Engineer: The target is an anti-sigma factor antagonist from Colwelliaceae: MLNEIYNLNNDVVIKLFEDLDADAVKAMKADLASYAELSSDIVIDLKDVDFIDSSGIGAIVFLYKRMVAKGKLVAVVGLNEQPKELFKMLMLDKTIHCFDSLEHYVTTAGMLKAV

The starting design is a 90-residue minibinder: PTVYERLEEFIDANAELTDAEFERRYLAFARAAFEEYRGASAREIKRFFEETFGSAIELYLKSPGNFTMDKFAIVLEVTNQAYFESLARN

How does it sit on the target?

Analyst: It uses its third and fourth helices. From helix 3, E50, F53 and I57 cover a largely hydrophobic target patch that includes M89, L90 and L92, while Y60 and L61 lie against the target helix bearing V61, F62, Y64 and K65. From helix 4, M69 meets target F62, and F72 meets target G58 and V61. These structures and all the binding effects that follow, however believable, are computed rather than measured.

Engineer: Binder F53 rests against target S54 and L90. Real talk, is F53->Y bad news for binding?

Analyst: No, the prediction is neutral. Tyrosine keeps target L90 but leaves S54, and binder I57 loses target V61. The added hydroxyl seems to offer nothing, so the starting design remains the current lead.

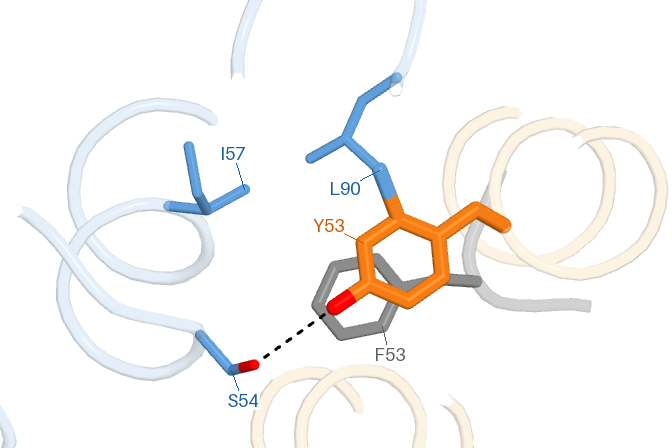
F53->Y, with the old side chain in gray, the new one in orange, and target S54, I57 and L90 in blue. These views use one predicted model apiece and draw its polar contacts as dashes; a bond that most other predictions lack is treated as absent in the text.

Engineer: Binder N80, on helix 4, has no stable contact with the target. Quick question: does N80->I make it bind better?

Analyst: Yes, predicted binding goes up sharply. Isoleucine settles against target M89 and L90, probably because a hydrophobic side chain suits them better than a polar amide. Other contacts rearrange: binder F49 gains target M89, binder E50 moves to target M91, and binder M69 reaches target L32. This variant becomes the current lead.

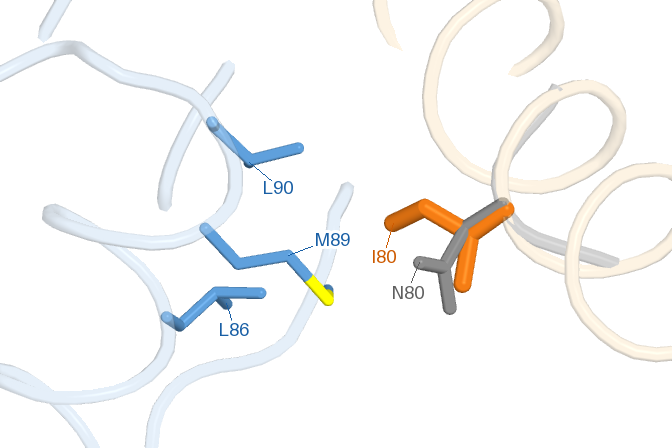
N80->I beside target L86, M89 and L90, with the old binder overlaid on the new pose.

Engineer: Binder G54, in helix 3, has no regular partner on the target. What consequence does G54->A have?

Analyst: Essentially none for predicted binding. Alanine finds no partner either, and binder I80 and F84 lose target L90 and M89, respectively. Alanine generally favors helices more than glycine does, but no benefit shows here. The current lead stands.

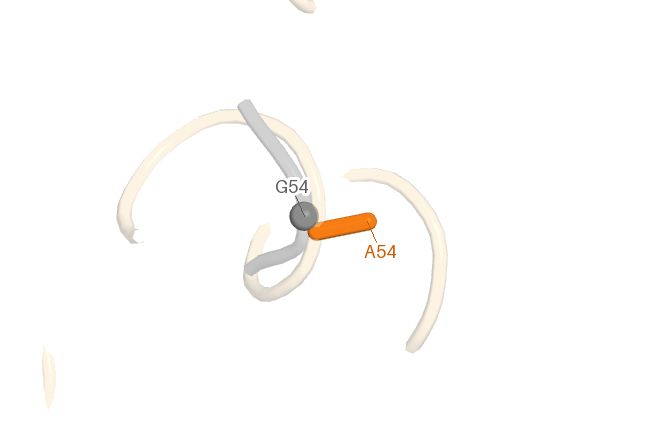
G54->A, with no target residue near enough to draw.

Engineer: Binder I57, also in helix 3, touches target L92, while binder G54 touches no target residue. Can you tell me how binding shifts, if at all, with G54->A/I57->L?

Analyst: It is predicted to shift upward, and both mutations enter the current lead. The leucine lies against target V61 and T95, while the alanine still makes no contact. Since G54->A alone is neutral, the leucine's shape is the likelier cause, though the two could cooperate.

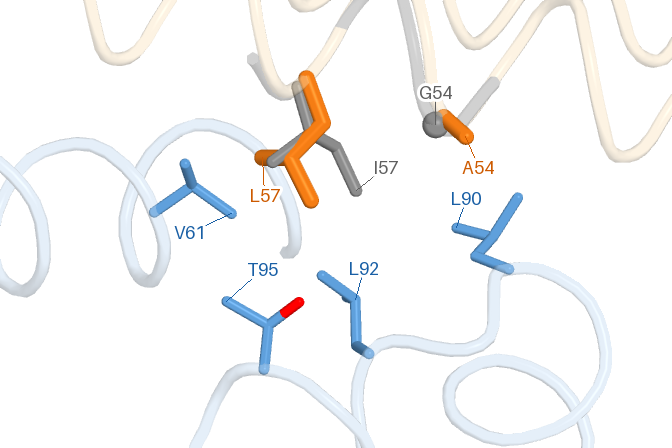
G54->A/I57->L with target V61, L90, L92 and T95.

Engineer: Take that leucine, next to target V61 and T95. Is L57->N bad news?

Analyst: Yes, modelled binding suffers badly. Asparagine only grazes target V61, L90, L92 and T95, and binder F49, F53 and Y60 each lose some packing. An amide is probably costly to strip of water in such a hydrophobic spot. The current lead keeps leucine.

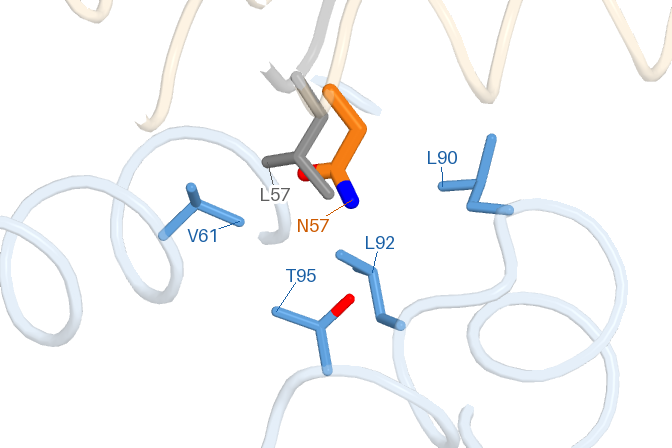
L57->N amid target V61, L90, L92 and T95.

Engineer: Binder E77, on helix 4, has a backbone hydrogen bond with target S54. Does E77->L improve binding?

Analyst: No, predicted binding stays about the same. Leucine merely brushes target S54, which suggests that the hydrogen bond contributes little. Glutamate stays.

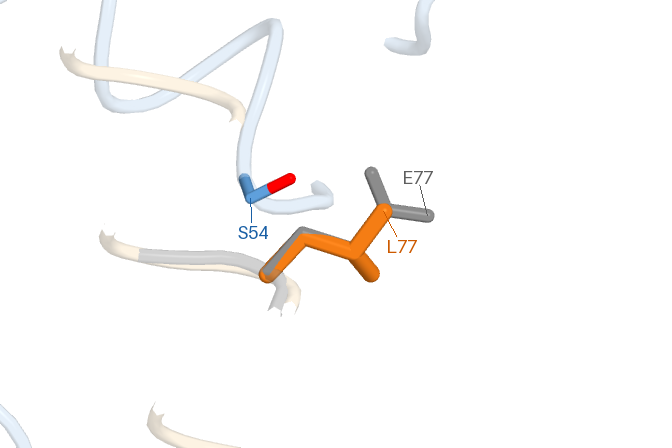
E77->L next to target S54.

Engineer: Its neighbor, binder L76, leans on the target's I57. What does L76->H do to binding?

Analyst: Binding is expected to become much weaker. Histidine touches target S54, I57 and L90, while binder E77 loses its bond to target S54. Despite its wider reach, the polar ring is probably a poor match for the hydrophobic side chains there. The variant is set aside.

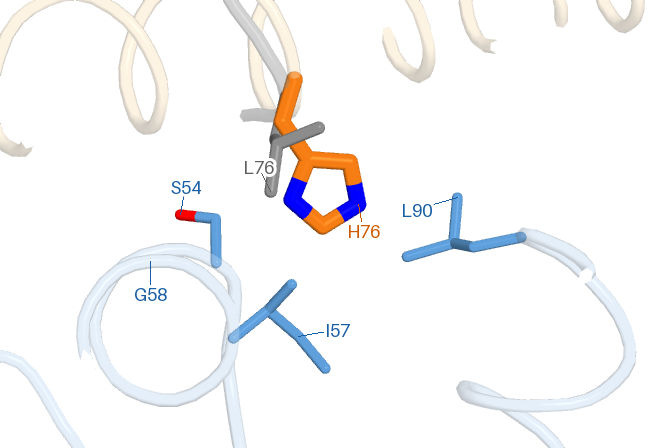
L76->H with target S54, I57, G58 and L90.

Engineer: In the current lead, binder F53 contacts target L90 and L92. How does binding shift, if at all, with F53->V?

Analyst: Upward, by prediction. Valine sits against target L90 and M91. Binder L57 trades target V61 for L92, binder M69 gains target A59, and target L90 picks up binder L76 while losing binder F49. A smaller side chain may let the helices settle in a way that neither phenylalanine nor tyrosine allows. This is now the current lead.

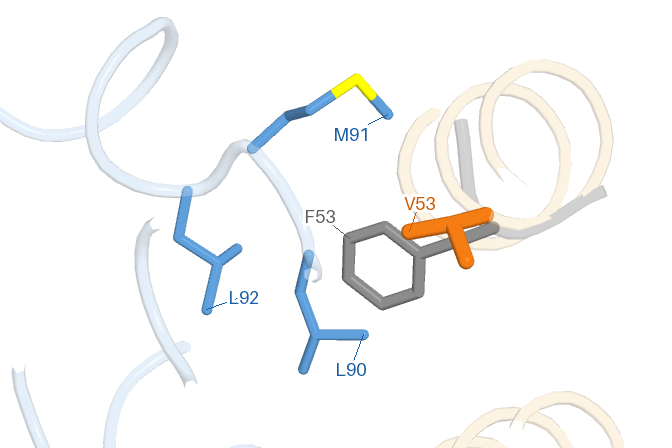
F53->V beside target L90, M91 and L92.

Engineer: Binder F84, late in helix 4, rests on target M89. Is F84->R bad news for binding?

Analyst: No, it's neutral news in the predictions. Arginine hardly reaches target M89, but binder Y83 takes up that contact, which may compensate. The current lead is unchanged.

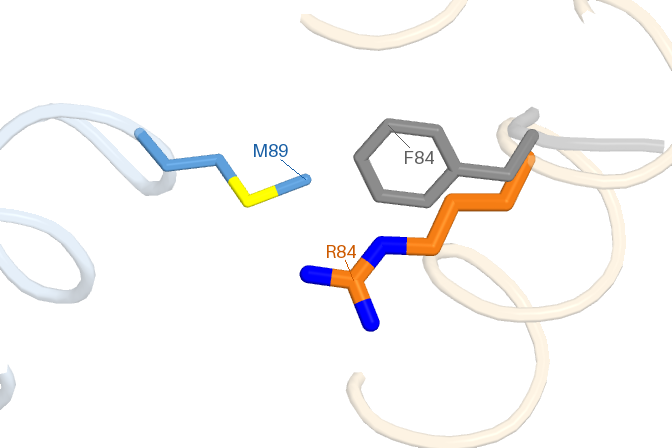
F84->R next to target M89.

Engineer: Binder I80 sits against target M89 and L90. Does I80->F make it bind better?

Analyst: No, it is predicted to bind worse. The ring keeps both partners and adds target L86, and binder L57 regains target V61, but binder V53 loses target M91. The extra bulk may disturb the neighboring fit. Isoleucine stays.

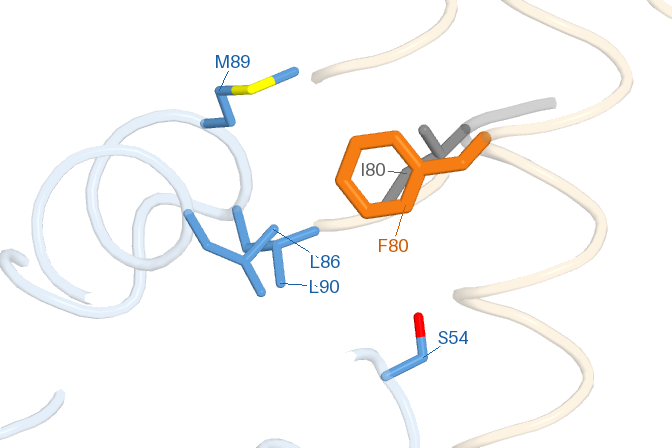
I80->F with target S54, L86, M89 and L90.

Engineer: Binder Y60, in helix 3, contacts target V61, F62 and K65, with a backbone hydrogen bond to that lysine. What follows from Y60->F?

Analyst: Computed binding is about unchanged. Phenylalanine preserves all those interactions, so the hydroxyl looks dispensable. The current lead retains tyrosine.

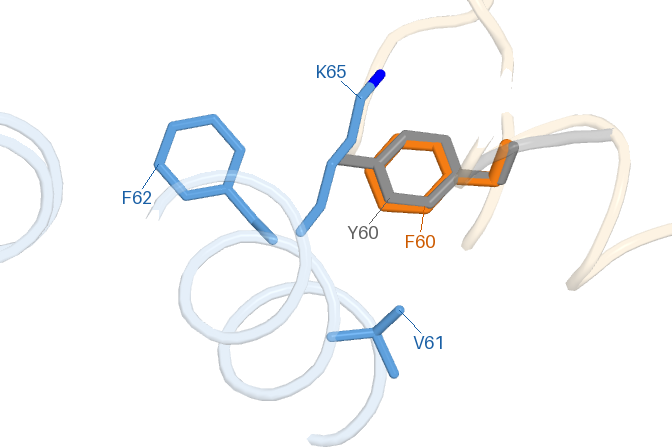
Y60->F beside target V61, F62 and K65.

Engineer: Back to binder I80, on target M89 and L90. Which way does binding move, if at all, with I80->N?

Analyst: The prediction moves downward. Asparagine just skims target M89. Binder L76 loses target L90, and the backbone bond with target S54 passes from binder E77 to A73. This again suggests a need for a well-fitted hydrophobic side chain, and isoleucine is kept.

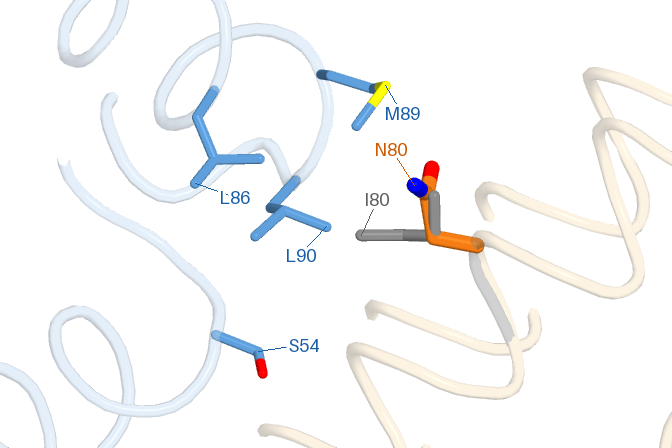
I80->N with target S54, L86, M89 and L90.

Engineer: Binder A73, in helix 4, only brushes target S54 and S55. Frankly, does A73->S hurt?

Analyst: No, predicted binding holds level. Serine forms a hydrogen bond to the backbone of target S54, but that may simply replace a bond to water. The mutation isn't carried forward.

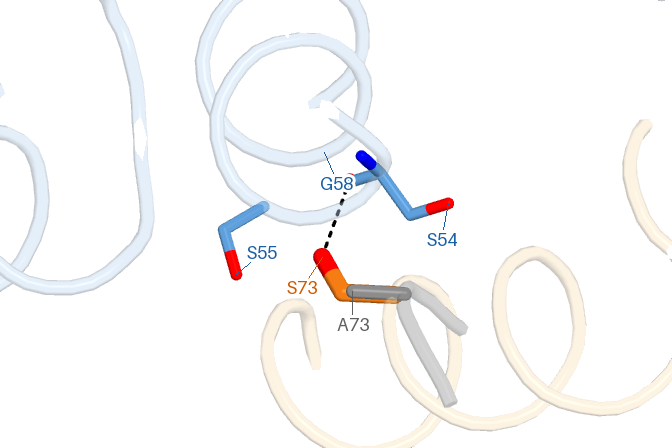
A73->S near target S54, S55 and G58.

Engineer: Binder A42, in helix 3, has no lasting target contact. Does A42->K strengthen binding?

Analyst: No, binding is expected to stay much the same. Binder L57 picks up target V61, but the lysine itself engages nothing, probably because it lies too far from the interface. Alanine remains.

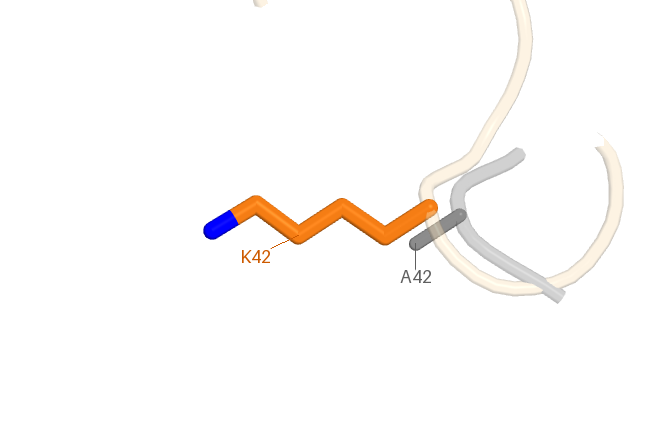
A42->K, with no target residue within drawing range.

Engineer: Returning to binder E77 and its backbone bond with target S54, what consequence does E77->N have?

Analyst: None to speak of in the predictions. Asparagine keeps the bond, though binder L76 loses target L90. With leucine also tolerated, the negative charge appears unimportant. The current lead stands.

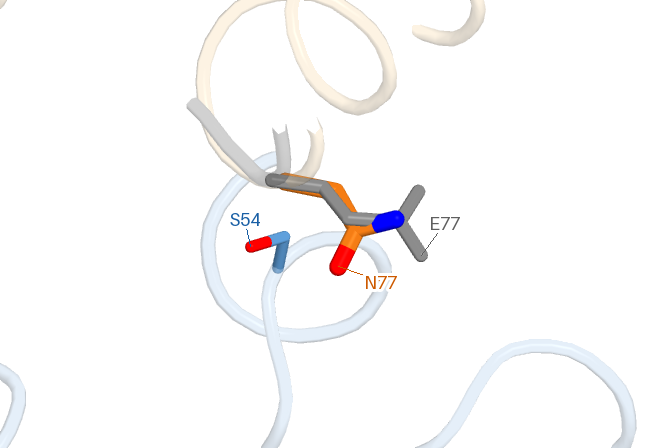
E77->N next to target S54.

Engineer: Binder P64, in the loop between helices 3 and 4, makes no consistent target contact. Could you say whether binding shifts with P64->E?

Analyst: Modelled binding doesn't shift appreciably. Glutamate finds no partner, while binder S63 gains a hydrogen bond to target K65 and binder L76 loses target L90. The position probably faces solvent, and proline stays.

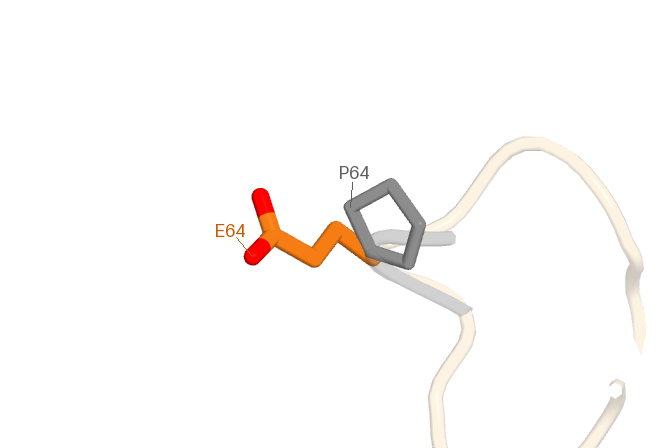
P64->E, with no target residue close enough to show.

Engineer: Binder D70, early in helix 4, forms a salt bridge with target K29. Is D70->P bad news?

Analyst: No, the predicted effect is neutral, although proline gives up the bridge and makes no contact in its place. Exposed salt bridges are often worth little, and helices tolerate proline best near their start, which may explain it. The current lead keeps aspartate.

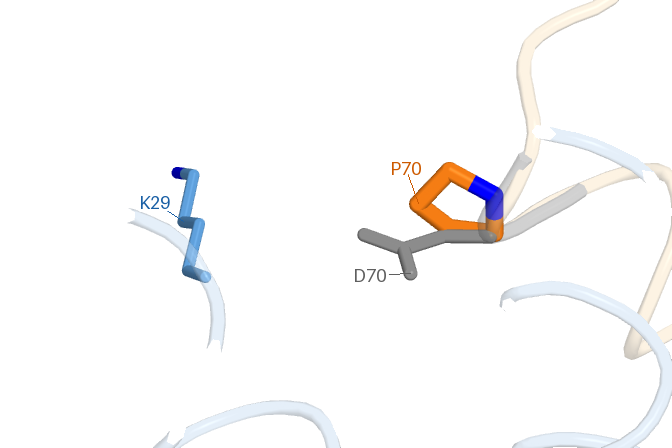
D70->P with target K29.

Engineer: In helix 3, binder L57 touches target L92 and T95, and binder L61 touches target Y64 and K65. Does L57->S/L61->Y bind better?

Analyst: No, it is predicted to bind far worse. Serine loses hold of the target, while tyrosine meets target V61, Y64 and T95. Binder V53 and Y60 lose packing against target M91 and K65, respectively, and binder E77 loses its hydrogen bond. Removing the leucine at binder position 57 is a plausible cause, given L57->N, but neither mutation appears alone, so the blame can't be assigned. Both leucines stay.

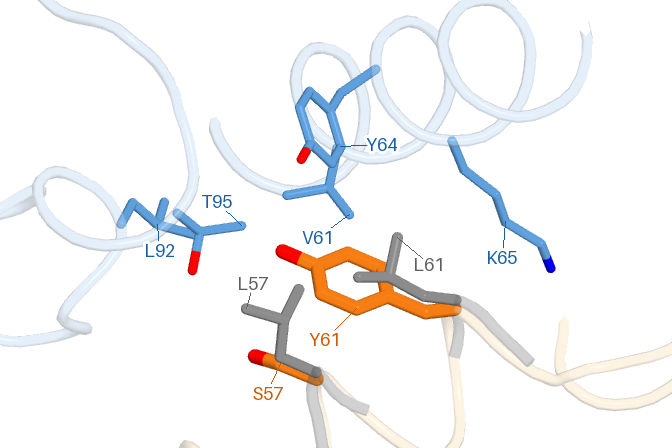
L57->S/L61->Y with target V61, Y64, K65, L92 and T95.

Engineer: Binder S63, in the loop, has a backbone hydrogen bond with target K65. What effect does S63->D have?

Analyst: Predicted binding is essentially unchanged. The bond persists, probably because it doesn't depend on the side chain, while binder L76 loses target L90. A negative charge near the lysine brings no evident gain, so serine remains.

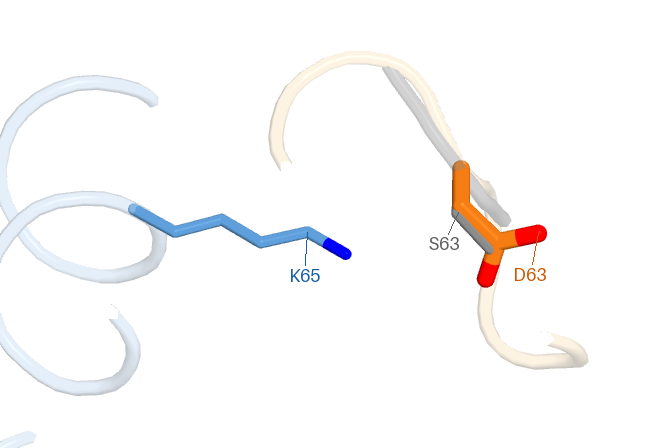
S63->D next to target K65.

Engineer: Which design comes out best overall?

Analyst: The one carrying F53->V/G54->A/I57->L/N80->I. It is predicted to bind far better than the start, and its interface is modelled with confidence. Its sequence is: PTVYERLEEFIDANAELTDAEFERRYLAFARAAFEEYRGASAREIKRFFEETVASALELYLKSPGNFTMDKFAIVLEVTIQAYFESLARN

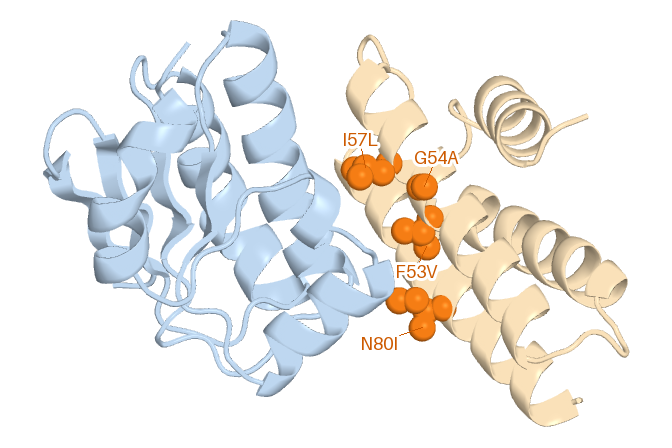
The whole final complex, with the target in pale blue, the binder in pale orange, and side chains that differ from the start as orange spheres.

Engineer: So what does this target want from a binder?

Analyst: The predictions favor aliphatic side chains of the right size against the target's I57, its stretch from M89 to L92, and T95. On the binder, that means valine at 53, leucine at 57 and 76, and isoleucine at 80. Binder Y60, L61, M69 and F72 cover the adjoining target surface from G58 to K65. Phenylalanine serves equally well at binder position 60, while the case for the other three rests on contacts alone.

The predictions argue against polar residues at binder positions 57, 76 and 80, and aromatic rings do less well than smaller branched side chains at 53 and 80. Adding or removing hydrogen bonds and charges around the rim makes little computed difference, so the priority is a snug hydrophobic fit at the center.